# Designing an antibody Fv against a Rhizobium DUF1344 domain-containing protein

Target sequence: MITAAMLVLAPISAASAAQTSGTITAISKNADTITLSDGKTYSLPEGIEDTKLRVGDKVKLTYADKGGKAVISHVIPQK

Starting Fv, numbered sequentially along each chain: VH: QVQLVETGGGLVQPGGSLRLSCEASEITISHHDMTWVRQAPGKGLEWVSLITRDGNTYLSDSLKGRFTVSRDNSKNTMNLEMNSLRAGDTAVYYCARNSFLGPGLIDVWGQGTTVTVSS VL: AIQLTQSPSSLSASVGDRVTITCQATHDIETAMNWYQQKPGKAPKLLIYDADTLHTGVPSRFSGSGFGTTFTFTISSLQPEDIATYFCHQSLEEPTIFGPGTKVEIK

Structure prediction before any mutation:
Amino acid sequence: MITAAMLVLAPISAASAAQTSGTITAISKNADTITLSDGKTYSLPEGIEDTKLRVGDKVKLTYADKGGKAVISHVIPQK
Amino acid sequence: QVQLVETGGGLVQPGGSLRLSCEASEITISHHDMTWVRQAPGKGLEWVSLITRDGNTYLSDSLKGRFTVSRDNSKNTMNLEMNSLRAGDTAVYYCARNSFLGPGLIDVWGQGTTVTVSS
Amino acid sequence: AIQLTQSPSSLSASVGDRVTITCQATHDIETAMNWYQQKPGKAPKLLIYDADTLHTGVPSRFSGSGFGTTFTFTISSLQPEDIATYFCHQSLEEPTIFGPGTKVEIK
């Protein structure tokens, strides 16, 4: 694929990071997943626990599709 | 409380080598992107290197070929191997953790270890 | 690559004064601007991220604003413990870089 050569895209993986915003409506028992107000469930990465997410928080998520799961890389608080 | 502690600094002659280590407590280093930042005496902060959770490494362009960043998961440490040291490498070297709160954001810093390159 | 400038390079103010520091980026970085405080002899500490969001535990006298290429950091009422060098930091793309710093002193 020749377009690989104009690859300013090197920071963006083939899985492409995506963003969504919403309110956390549920956090799973072991803090493995969160559900946003859009009804979708997102997987939390290992090590996230000291970020202290709570139901009711407004967030912007950065995530990528890995193995059929939406895996979060960043959780950015929103006002 | 998350803490990062750097060791391995010291006095070295030009052309010499040093290995810095960063040991973390209260976190598993391999779950986070981790960064080295240095600060020359009286100067600002300079990004040195990144190792991602996935194990990918990135070095500042000026340091490629002389410095290597690595992680030892069994010891919960990040390391910076420095070779062919020059006077311009004299600095305090900080170990730092990248935050989940934003891409490229650093939220935890170590105390720093001092490297002095002097004839 | 993205470059940052800060102004002023240093300043001296009285306790209770309002202090403003400006950071300019050569490229549009949207809100990917962060501010760090470094007290003498200490490691840097994150104060503000995403242009205007206060990091946990940071006193409310610190604030940030801006979008695109021009960003402002403000201390609403300078305190003796705020003697430090303040660095802006872009985190839009790697390598992330720090501004040159602004040294803040008390008269």

All structures and effects on binding described here come from computer prediction, not laboratory measurement.

## VH CDR-H1 and the base of CDR-H3

Problem: VH H31 rests against target E46 and G47. What does H31K do?

Solution: Predicted binding is weaker, so the starting Fv remains the current lead. No reliable pose emerges. Lysine might seem to suit nearby E46, but a compact ring may fit this loop better than a flexible chain.

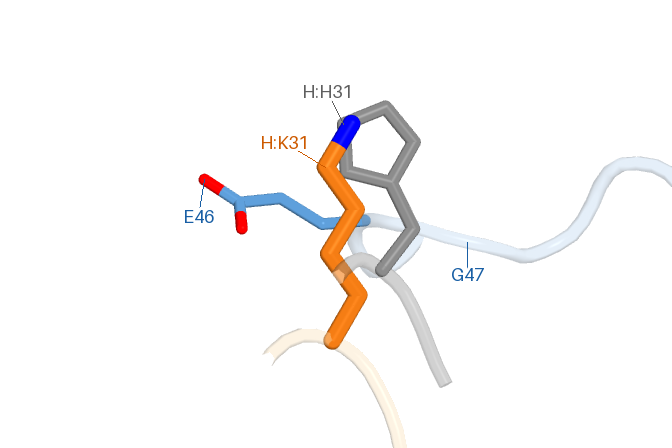
VH H31K beside target E46 and G47, with the old side chain gray, the new one orange and target residues blue. Each close-up shows one of several predicted models, with close polar atoms joined by dashes; the description keeps to bonds found in a majority of the models.

Problem: VH R97 forms a salt bridge with target D50. How does R97Y fare?

Solution: It is predicted to be very damaging and is dropped. The model cannot place the Fv with confidence. Tyrosine lacks the positive charge that paired with the aspartate, which may explain the loss.

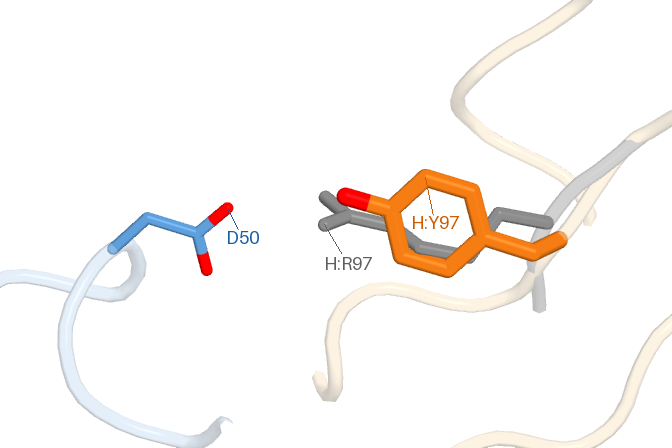
VH R97Y laid onto the earlier design's pose, with target D50.

Problem: VH H32 lies against target G47. What follows from H32N?

Solution: This design comes out behind in the prediction and is set aside. Its pose is uncertain. Asparagine stays polar but may cover the exposed glycine backbone less well than a ring.

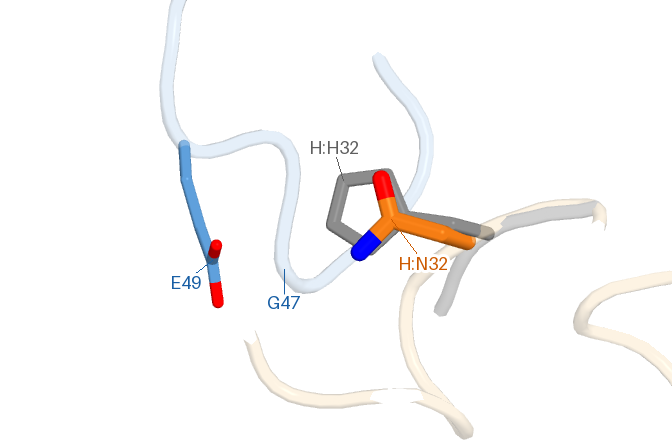
VH H32N near target G47 and E49.

## The CDR-H3 tip and VL CDR-L2

Problem: VH F100 contacts target P45, G47 and I48, and makes a backbone hydrogen bond with V75. What is the effect of F100I?

Solution: The mutation is computed to be favorable and enters the current lead. I100 keeps the backbone bond and, in a shifted pose, meets target P45, I48, S73 and H74. VH R53 now reaches P45, while VH H32 and L101 loosen their contacts and R97 loses its salt bridge. A smaller, branched side chain probably settles better between the target's loop and strand.

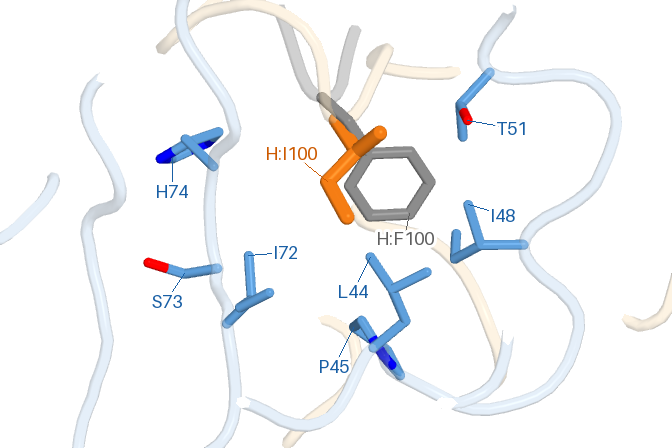
VH F100I among target P45, I48, S73 and H74.

Problem: In the current lead, VL D50 forms a salt bridge with target K79. What happens with D50Y?

Solution: Predicted binding is stronger, and the mutation is carried forward. The pose adjusts, and Y50 lies against target I76 and P77. Covering these nonpolar residues with a ring is probably worth more than an exposed charge pair.

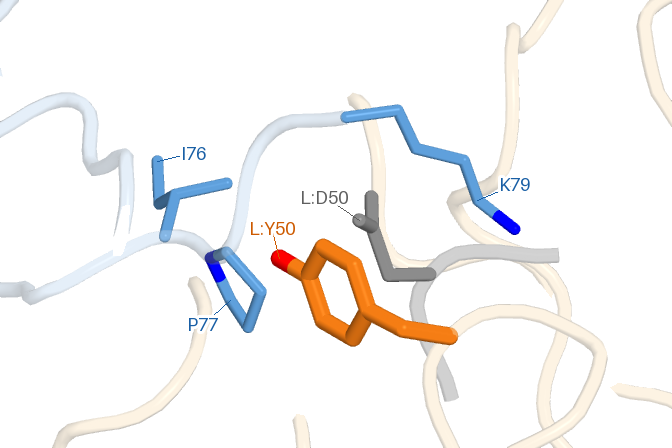
VL D50Y with target I76, P77 and K79.

Problem: VH L101 only grazes target T51, V75, I76 and P77. What does L101A do?

Solution: It is predicted to weaken binding and is not kept. Alanine still brushes V75, I76 and P77, while the Fv moves, bringing VL Y49 onto P77 and VH Y58 and VL E94 onto target I12. Even loosely packed, leucine may fill space that a methyl group cannot.

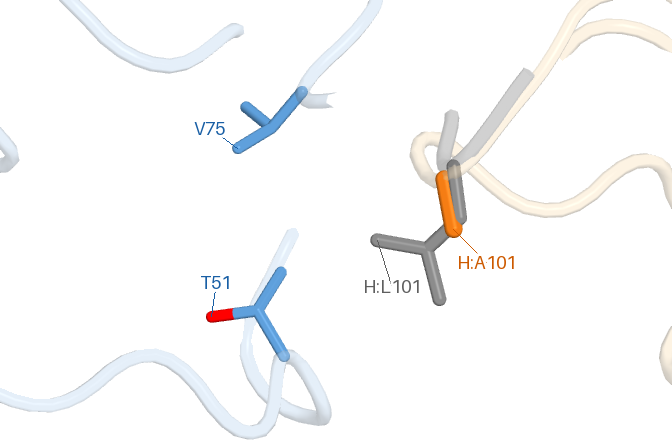
VH L101A near target T51 and V75.

## VH charges and the edges of the site

Problem: VH R97 now has no steady contact with the target. How does R97F fare?

Solution: Predicted binding is much weaker, and arginine stays. No dependable pose is found, and direct contacts do not explain the result. Arginine may support the shape of CDR-H3 or offer longer-range attraction to target E49 and D50.

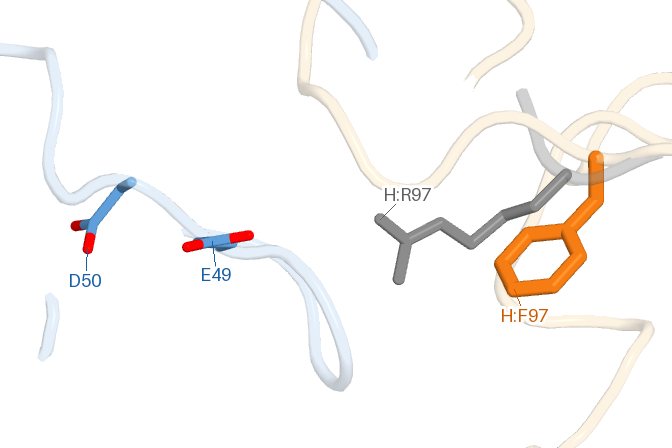
VH R97F near target E49 and D50.

Problem: VH H32 lightly touches target G47 and I48, and VH D54 forms a salt bridge with target K66. What do H32I and D54Y do together?

Solution: The pair is computed to be strongly unfavorable and is discarded. The pose is unresolved. Losing the salt bridge or the histidine ring could be responsible, but this design cannot separate the two.

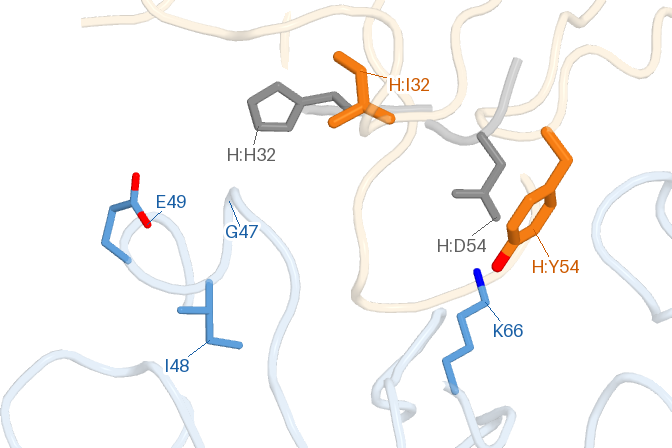
VH H32I and D54Y with target G47, I48, E49 and K66.

Problem: What about R97L, an aliphatic replacement for the VH arginine that has no steady target contact?

Solution: It comes out far behind in the prediction, leaving the current lead unchanged. Leucine makes no steady contact either, but the Fv shifts. VH H31 loses target G47, and VH R53 and I100 lose P45, despite new packing on I48, I76 and P77. The shared result for tyrosine, phenylalanine and leucine suggests that arginine's charge or hydrogen bonding helps position the binder.

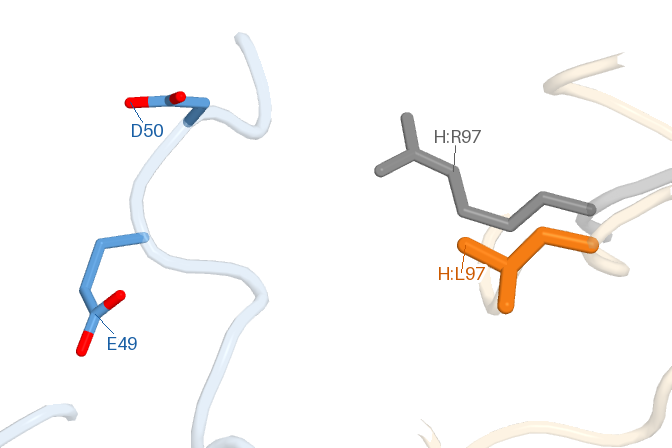
VH R97L near target E49 and D50.

Problem: VH R53 leans on target P45, and VL T56 just brushes target K52. What comes of combining VH R53Q with VL T56Y?

Solution: The combination is predicted to weaken binding greatly, and neither mutation is retained. No trustworthy pose results. Glutamine is shorter and uncharged, while tyrosine adds bulk at the rim, so either could be the cause.

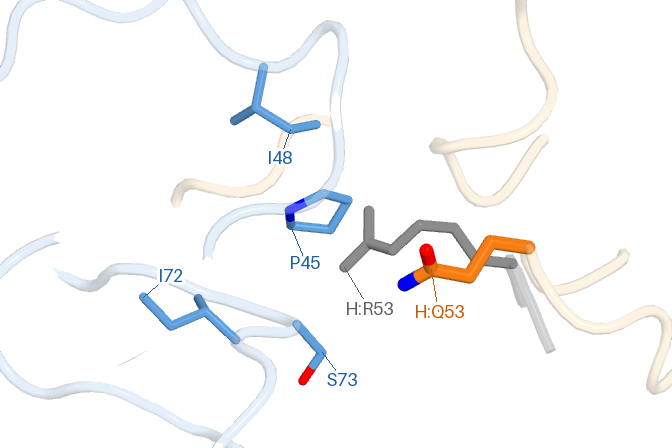
VH R53Q with target P45, I48, I72 and S73.

Problem: VL T53 makes no lasting contact with the target. What does T53N do?

Solution: It is predicted to be advantageous and joins the current lead. N53 only skims target P77, but the pose shifts so that VL Y49 packs against P77 and VH P103 against I76. The benefit is probably indirect, through better seating of these residues.

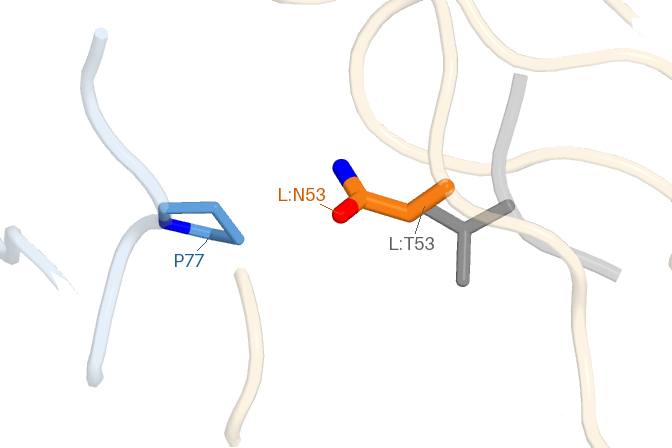
VL T53N beside target P77.

Problem: VH R53 now contacts target P45 and hydrogen-bonds to the backbone of S73. How does R53M fare?

Solution: Predicted binding is far weaker, so R53 stays. Methionine touches S73 without the hydrogen bond, and VH H31 slides from target G47 to P45 as the pose changes. A long nonpolar chain seems unable to replace arginine's charged, hydrogen-bonding tip, whose loss may also have mattered in R53Q.

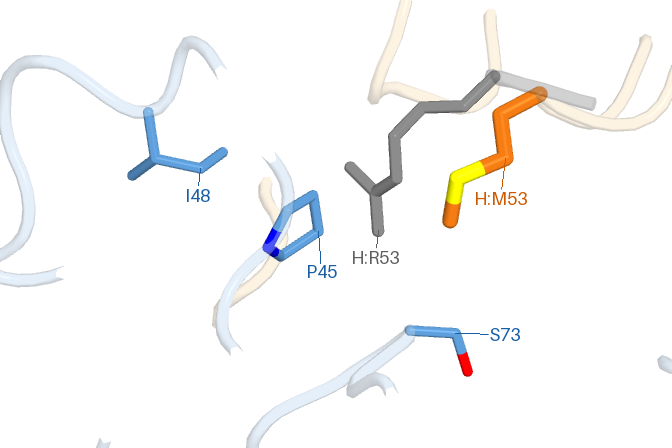
VH R53M with target P45, I48 and S73.

## Loops facing the target's H74–P77 strand

Problem: VH H32 grazes target G47 and I48, while VH I100 contacts P45, I48 and H74 and bonds to the V75 backbone. What do H32Y and I100L do together?

Solution: They are predicted to be highly damaging and are left out. In an altered pose, Y32 barely reaches target E46 and G47. L100 keeps P45, I48 and the backbone bond but packs against V75 instead of H74. Isoleucine's branching may fit better, though the tyrosine could equally be responsible.

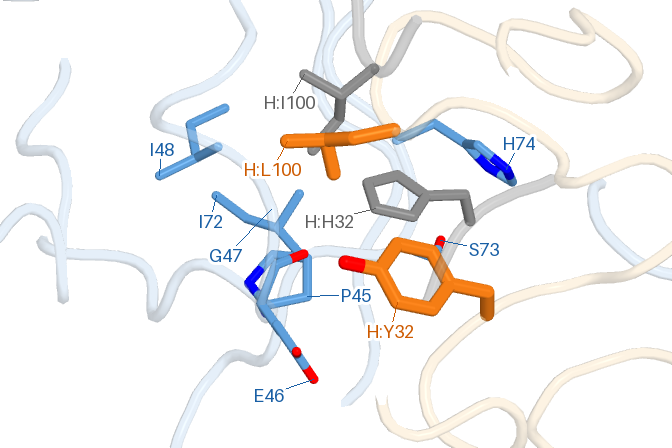
VH H32Y and I100L with target P45, G47, I48 and H74.

Problem: VL Y50 covers target I76 and P77. What is the effect of Y50F?

Solution: It is predicted to be tolerated, with essentially no change, and the current lead keeps tyrosine. F50 covers the same residues, suggesting that the ring matters more than the hydroxyl. A salt bridge from VH R97 to target E49 and contacts from VH L101 and G102 to V75 appear, without a net predicted gain.

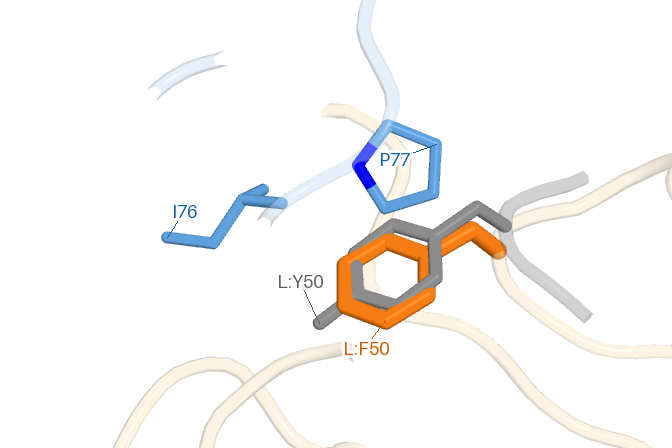
VL Y50F against target I76 and P77.

Problem: VH P103 sits against target H74 and I76, while VL E94 has no steady target contact. What follows from VH P103N with VL E94N?

Solution: The design comes out ahead in the prediction and becomes the current lead. N103 still touches H74, and N94 has no steady contact. VH L101 now packs against target V75, while VH G102 forms backbone hydrogen bonds to H74 and V75. Removing proline may free the loop to align with the strand, but neither mutation is tested alone.

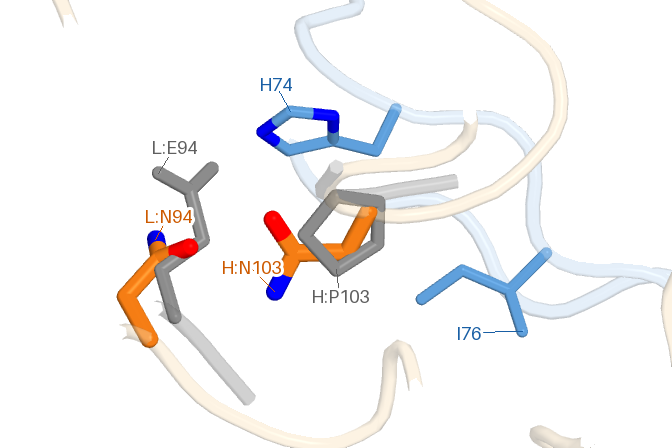
VH P103N and VL E94N, with target H74 and I76.

## What this target wants from a binder

The best design carries VH F100I and P103N with VL D50Y, T53N and E94N. Its predicted binding is much stronger than that of the starting Fv, and its interface is modelled with confidence.

Final sequence: VH: QVQLVETGGGLVQPGGSLRLSCEASEITISHHDMTWVRQAPGKGLEWVSLITRDGNTYLSDSLKGRFTVSRDNSKNTMNLEMNSLRAGDTAVYYCARNSILGNGLIDVWGQGTTVTVSS VL: AIQLTQSPSSLSASVGDRVTITCQATHDIETAMNWYQQKPGKAPKLLIYYADNLHTGVPSRFSGSGFGTTFTFTISSLQPEDIATYFCHQSLENPTIFGPGTKVEIK

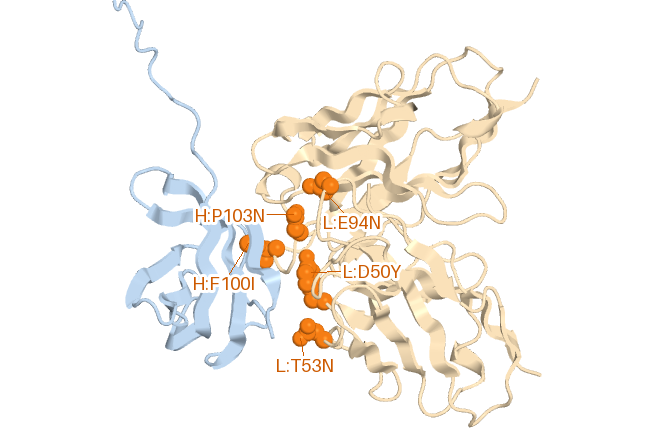
The final complex, with the target pale blue, the binder pale orange and side chains that differ from the start as orange spheres.

The predictions favor a CDR-H3 that hydrogen-bonds along target H74 and V75 through the backbone of VH I100 and G102. They prefer isoleucine to phenylalanine at VH 100, against target P45 and I48, and leucine to alanine at VH 101, beside target L53 and V75. Target I76 and P77 suit an aromatic ring at VL 50, supported by VL Y49. Asparagine is favored at VL 53 and, as a pair, at VH 103 and VL 94.

Around this core, the predictions favor keeping histidine at VH 31 and 32 and arginine at VH 53, which reaches target P45 and the S73 backbone. The final model also pairs VH D54 with target K66 and VL D52 with target K79, though neither bridge is tested alone. The clearest mutations to avoid are hydrophobic replacements of VH R53 or R97, which are predicted to weaken binding sharply even when R97 has no steady hold on the target.